Editing a minibinder against a phasin family protein

The target was a phasin family protein from an Anaerolineae bacterium, possibly one domain of it: MNAFNRYVEVGQAWFDTQVKVGQSWFESLKAVEFTNLAPMWDKTIDAYQASLQSTLDAEVAGTKIWFEEVYAVENLPQPAVDVVKQMQAATEKVTETQQTFADNWVTLLRKVDLKELPLAGIELELPKKAAPKAAKKAA

The starting design was a 70-residue minibinder: NISIKKIIKSFNTFRQIFRIIISSKLKGKGKKAIKKVIKLIEEVIEDDDDDDDVLDTFVITAAIALLKLL

Structure prediction before any mutation:
């Protein structure tokens, strides 16, 4: 019932997941020798994907709470109900598009072959990317 | 009485606050995030003198809960 506690739980679950993803990523890199770039890249993309998915999931969960609270308003006029339903449907479409884009983007990133690219190629050509910047893209 | 314009504005403000707090937690820039969130709340509350306390409450509740991350 308490919307405040539900939003706190969404934020906490998101943060706990980011910590676990970071810890798992760090442990994965410790197990990989620095001469094995392909496994390191694959583990970095795994962490990026998990972080990105958790952020999308948190936004969905928070949005669900907001709509549930609005629908619970007493004596909501029918025109307002109709608008809220349209807003919810539009938001679900945006979420589906975000999910598809994220899935496609991760698939493309995973195919990058670091051995075939000049050092100035992928890492210099991809602003705001890679695991250190995954948090910025999640917003 | 709840206006359709206020419903849309409140939802958009809620989404902005959510994204600001998440982004700021990842960047470690909580102080700037708090200022931005307060400004967004003020803009929602000051839309008209005739406040819709219910929608304002929804935005404020979400903001305070999520600010606990910072």
């Amino acid at each position: 019932m308490n919307a405040f506690n539900r939003y706190v739980e969404v934020g906490q679950a998101w943060f706990d997941t980011q910590v676990k993803v970071g810890q798992s990523w760090f442990e994965s890199l410790k197990a990989v020798e620095f001469t094995n770039l392909a496994p390191m890249w694959d583990k970095t993309i795994d962490a990026y994907q998990a972080s990105l998915q958790s952020t999308l999931d948190a936004e969905v969960a928070g949005t669900k709470i907001w709509f549930e609270e609005v629908y619970a308003v007493e004596n909501l006029p029918q025109p307002a109900v109709d608008v809220v339903k349209q807003m919810q449907a539009a938001t679900e479409k945006v979420t589906e598009t975000q999910q598809t884009f994220a899935d496609n983007w991760v698939t493309l990133l995973r195919k990058v072959d670091l051995k075939e690219l000049p050092l100035a190629g992928i890492e210099l050509e991809l602003p705001k990317k890679a695991a250190p910047k995954a948090a910025k893209k999640a917003a | 009485n709840i206006s359709i314009k206020k419903i849309i504005k409140s939802f958009n403000t809620f989404r902005q606050i959510f994204r600001i707090i998440i982004s700021s937690k990842l960047k470690g820039k909580g102080k700037k995030a708090i200022k931005k969130v307060i400004k967004l709340i003020e803009e929602v509350i000051e839309d008209d003198d005739d406040d819709d306390d219910v929608l304002d409450t929804f935005v404020i509740t979400a903001a305070i809960a999520l600010l606990k991350l910072l």

All structures and binding effects described here came from computation rather than measurement.

1. Modeling suggested that, upon the edits K27G and A65G, the binder lost much of its affinity relative to the reference, meaning the best design so far. In helix 1, K27 had made no steady target contact, while A65 in helix 3 had rested against the target's F4, Y7 and V8. The variant could not be placed reliably. Glycine tends to destabilize helices, so either edit might have contributed.

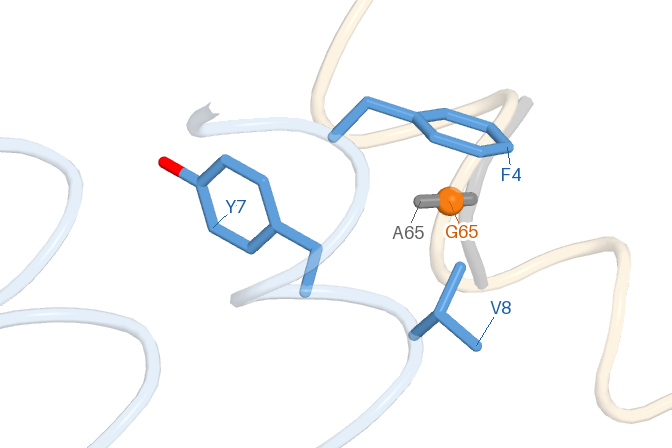
A65G beside target F4, Y7 and V8, with the old side chain in gray, the new one in orange and target residues in blue. These views use one predicted model apiece and draw its polar contacts as dashes; only those that persist from model to model count as bonds in the text.

2. Against the reference, A65G alone was predicted to lose on binding by a wide margin. Glycine only grazed target F4, Y7 and V8, although binder L66 now reached target Y7 and binder L69 reached target F15. In this sequence background, the alanine methyl group probably supplied useful packing or helix stability.

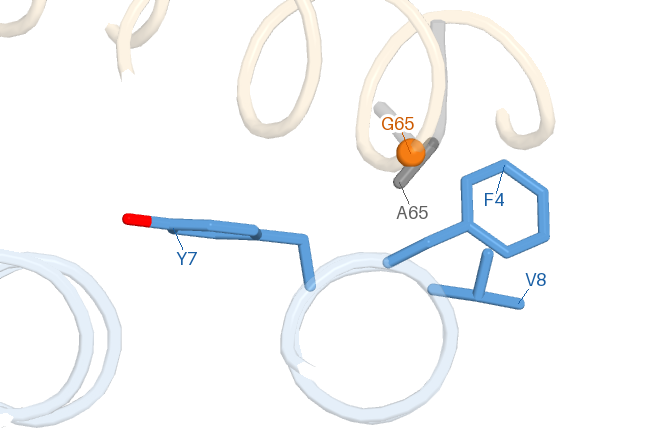
A65G with target F4, Y7 and V8.

3. The R15Q variant was likely to bind far less avidly than the reference. In helix 1, the binder's R15 had lain against target E59 and formed a salt bridge with it. The shorter, neutral glutamine gave up both interactions and merely brushed target T91, suggesting that arginine's charge or reach mattered.

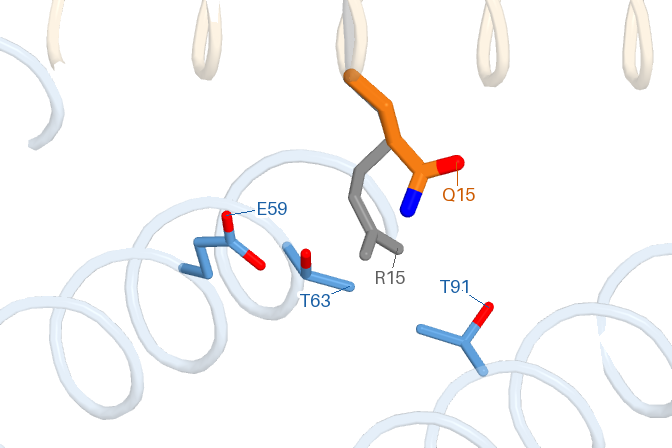
R15Q with target E59, T63 and T91.

4. Applied together, F14V, F58D, A62P and L69I yielded a much looser binder in the prediction. Binder F14 had nestled among target Y7, G62, T63 and W66. Along helix 3, F58 had covered target E69, V70 and V73, A62 had met target Y7, and L69 had met target G11 and W14. No dependable complex emerged. A lost ring, a charge against nonpolar surface and a proline within a helix were all plausible causes.

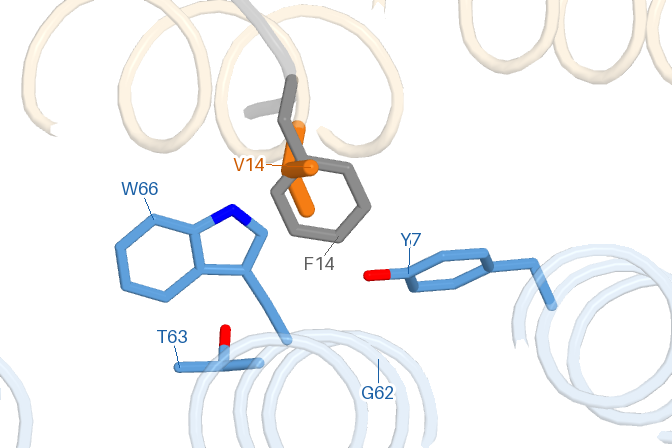
F14V with target Y7, G62, T63 and W66.

5. The edits I8V, F18M, L26I and A65L left the binder's predicted hold far looser than that of the reference. Binder I8 had scarcely reached target V83 and M87, but F18 had sat against target V10, A58 and E59, and L26 against target W14. Leucine also added bulk where A65 already met the target. All four sites stayed hydrophobic, hinting that shape mattered too, but the uncertain binding mode singled out no edit.

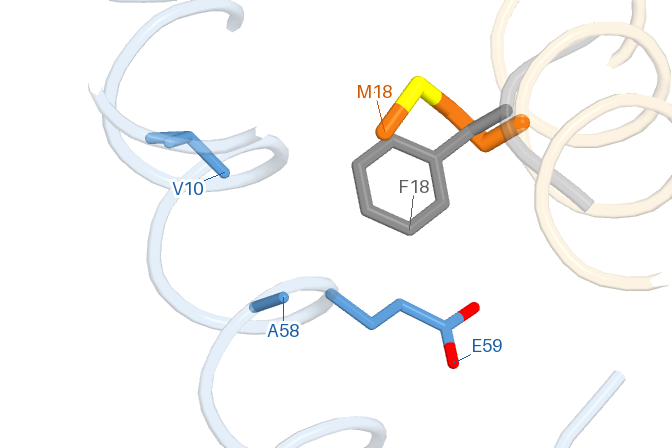
F18M with target V10, A58 and E59, the variant superimposed on the earlier design's pose.

6. Modeling suggested that, upon L26D, the binder lost affinity sharply. This one edit removed the helix 1 leucine that lay against target W14, and no reliable complex was found. Aspartate is short, charged and costly to remove from water, so it was probably a poor partner for the tryptophan ring.

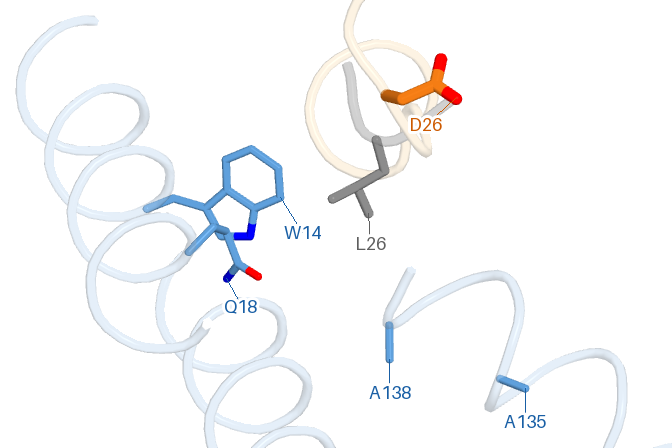
L26D with target residues including W14 and Q18.

7. Against the reference, F11V with L26F likely lost heavily on binding. The binder's F11, in helix 1, had been surrounded by target T63, W66, F67, M87 and T91, a pocket that valine would be expected to underfill. Phenylalanine at position 26 might also have crowded target W14. Without a trustworthy structure, neither explanation could be checked.

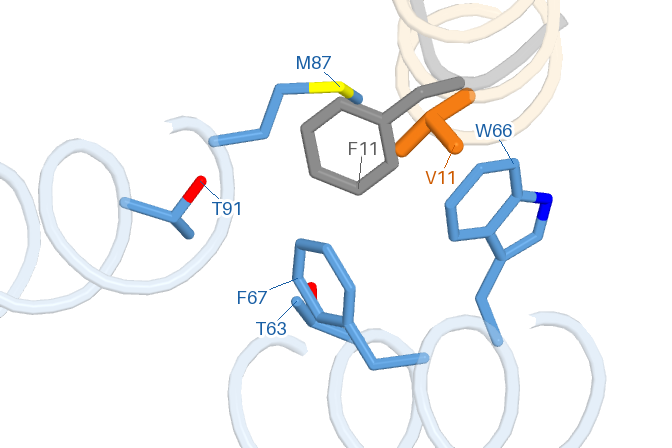
F11V with target T63, W66, F67, M87 and T91, the variant overlaid on the earlier design's pose.

8. The variant carrying R15I and S23G was likely to bind much less avidly than the reference. Isoleucine could form no salt bridge and made only glancing contact with target E59 and T63. Binder position 23 had no steady target contact before or after. The outcome echoed R15Q, although the added glycine could also have weakened helix 1.

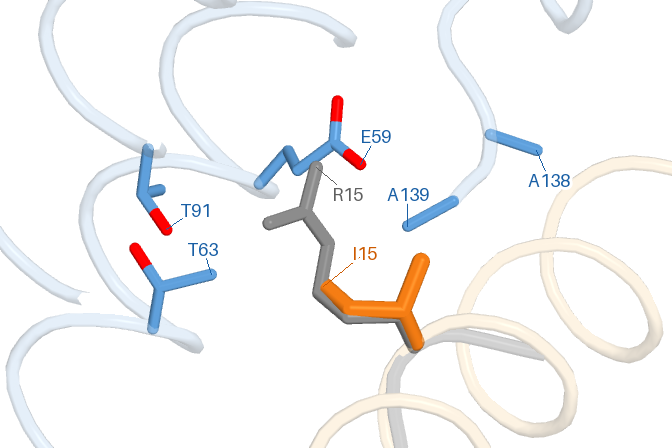
R15I with target residues including E59, T63 and T91.

9. Applied to this binder, I7Y, F11V, F14H and F18L yielded far weaker predicted binding. Binder I7 had fitted against target A80, V84 and M87, and the three phenylalanines had continued that nonpolar stripe along helix 1. The edits enlarged its first side chain and made the rest smaller or more polar. This probably spoiled the fit, though the variant's placement was too uncertain to show where.

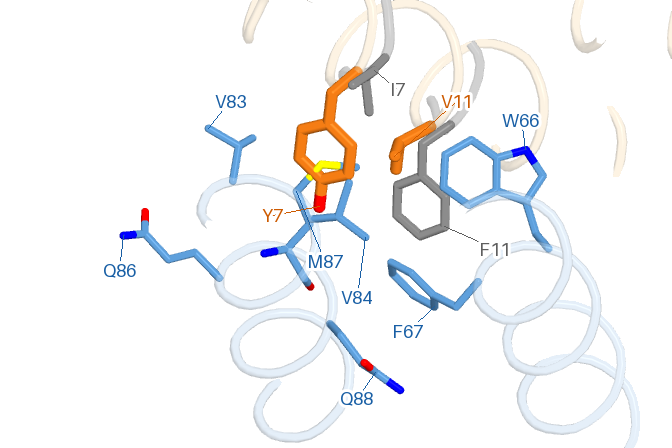
I7Y and F11V with target residues including W66, F67, V84 and M87, the variant laid over the earlier design's pose.

10. The edit I22M left the binder's predicted hold tighter than that of the reference. Like isoleucine, methionine at this helix 1 position lay against target W14, but it also reached target T55, and binder L26 gained contact with target Q18. The longer, flexible side chain apparently extended the packing while keeping the site nonpolar. This variant became the reference.

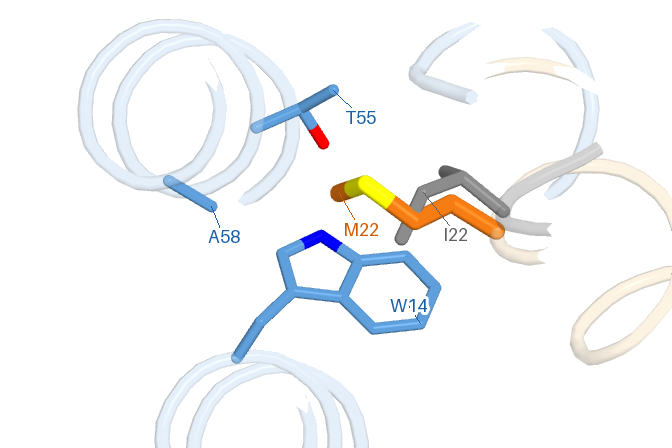
I22M with target W14, T55 and A58.

11. Modeling suggested that, upon F11Y and F58I, the binder gained affinity. Tyrosine kept the ring contacts with target T63, W66, F67 and M87 and added a hydrogen bond to target T91. Isoleucine retained target E69 and V70 but gave up W66 and V73. Elsewhere, binder I2 met target L76 and binder L66 met target Y7, while binder T61 lost target A3. The hydrogen bond was a plausible source of the gain, but neither edit was tested alone. Both were carried forward.

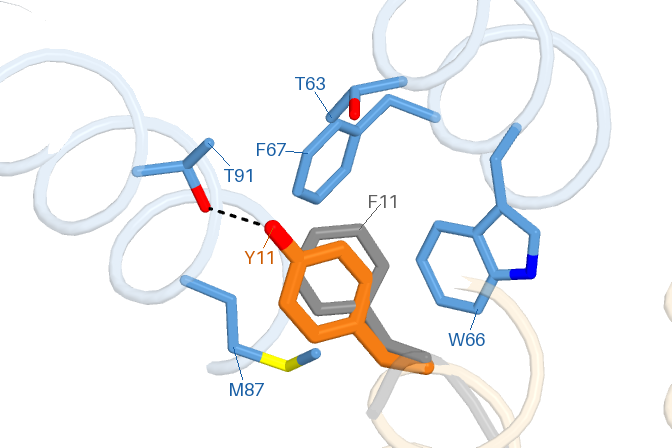
F11Y with target T63, W66, F67, M87 and T91.

12. Against the new reference, F14Y, I58V, A65F and L69V were together predicted to lose badly on binding. They added a hydroxyl to the ring beside target G62 and W66, placed a large ring against target F4 and Y7, and trimmed two other helix 3 contacts. No credible complex resulted, so crowding and lost packing could not be told apart.

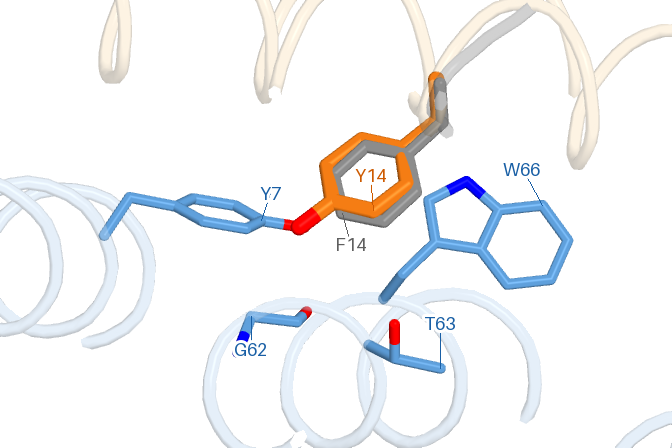
F14Y with target Y7, G62, T63 and W66.

13. The I2A variant was likely to bind about as well as the reference. Binder I2, in the N-terminal loop, had touched target L76, whereas alanine found no steady partner. Binder I4 picked up target P79 and A80, while binder Y11 lost target T63 and binder L26 lost target Q18. The loop contact seemed dispensable, and the reference kept its isoleucine.

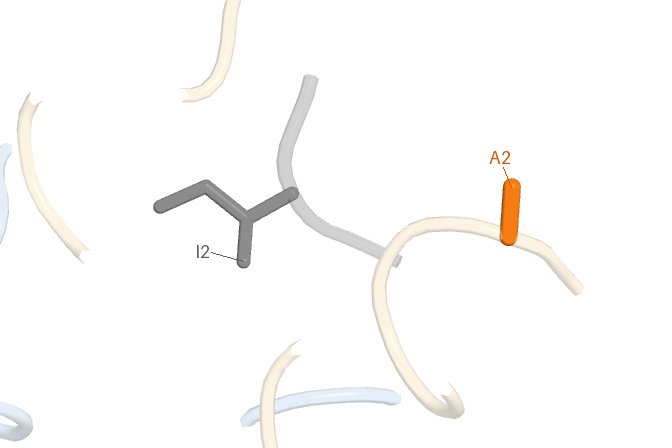
I2A, with the old binder laid onto the new pose and no target residue near enough to be drawn.

14. Applied together, D53K, V54P, I64M and A65G yielded a binder predicted to be tighter than the reference. All lay in helix 3. Position 53 still lacked steady target contact, P54 kept target V73, and M64 kept target F4. G65 only skimmed target F4, Y7 and V8, while binder I58 gained target W66 and binder T61 regained target A3. The helix may have settled differently, but the contacts did not clearly explain the gain. All four edits were kept, including A65G, whose earlier cost evidently depended on context or was outweighed here.

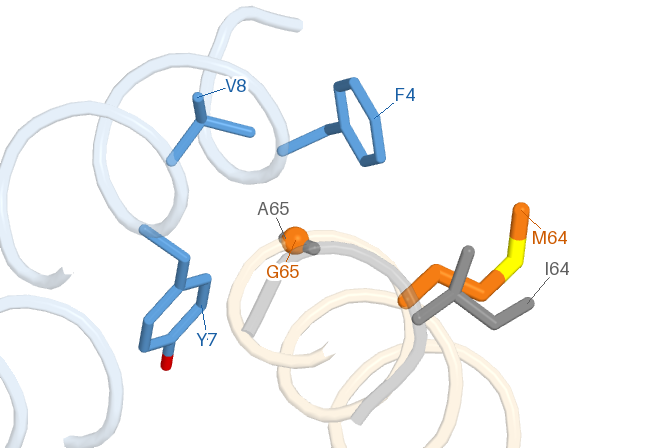
A65G and I64M with target F4, Y7 and V8.

15. The edits F14E and G65W left the binder's predicted hold much looser than that of the reference, with no well-defined complex. Glutamate replaced the ring between target Y7 and W66 with a charge, and tryptophan brought great bulk to the site facing target F4, Y7 and V8. Either could have disrupted the interface.

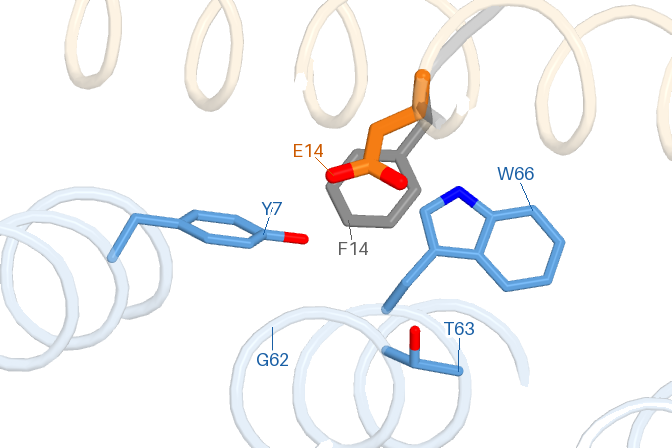
F14E with target Y7, G62, T63 and W66.

16. Modeling suggested that, upon L69Y, the binder lost a great deal of affinity. Near the end of helix 3, leucine had fitted against target G11, W14 and F15. Tyrosine kept G11 but traded the two aromatic partners for target V8 and Q12. Its larger, rigid ring probably could not occupy the same niche.

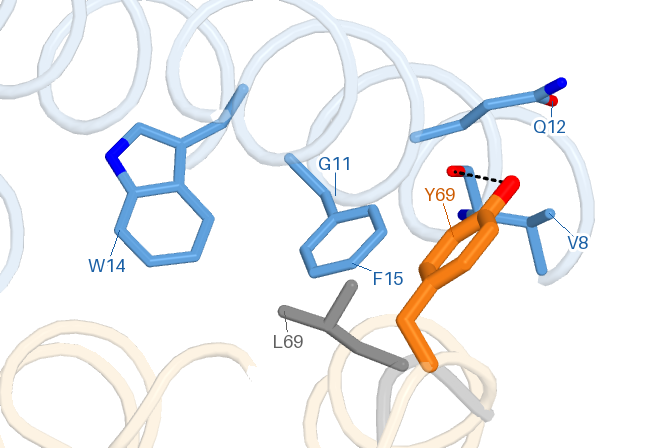
L69Y with target V8, G11, Q12, W14 and F15.

The best design was variant 14, which carried F11Y, I22M, D53K, V54P, F58I, I64M and A65G. It had a confidently modeled interface and was predicted to bind far better than the start: NISIKKIIKSYNTFRQIFRIIMSSKLKGKGKKAIKKVIKLIEEVIEDDDDDDKPLDTIVITAAMGLLKLL

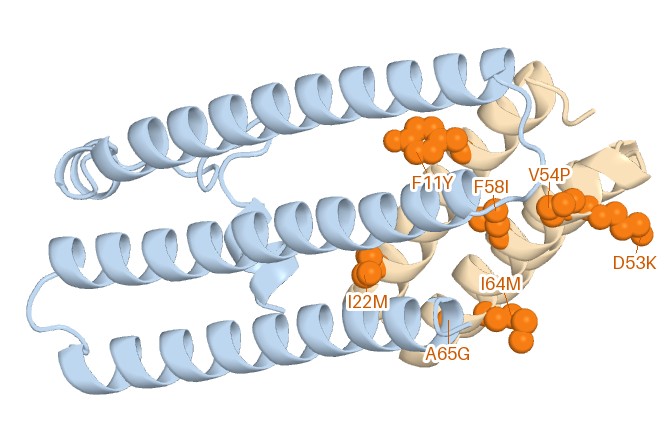
The final complex, with the target in pale blue, the binder in pale orange and side chains that differ from the start as orange spheres.

For this target, the predictions favored a largely nonpolar surface spread over two helices. On binder helix 1, this meant isoleucines at 4 and 7 against the target's A80 region, phenylalanines at 14 and 18, and tyrosine at 11, hydrogen bonded to target T91. Around target W14, they favored methionine at binder position 22 and leucines at 26 and 69. Arginine was preferred at 15, although in the final model it hydrogen bonded to target T63 instead of pairing with E59. On helix 3, the favored design set I58 against target W66, E69 and V70, M64 against target F4, and small residues at 62 and 65 facing target Y7.

The clearest things to avoid, each predicted to be costly alone, were glutamine at binder position 15, aspartate at 26 and tyrosine at 69. Replacing the rings at 11, 14 or 18 with nonaromatic side chains, or placing anything bulkier than alanine at 65, also fared poorly, though only in combination with other edits. Glycine at 65 was disfavored in the starting sequence and accepted only alongside other helix 3 changes.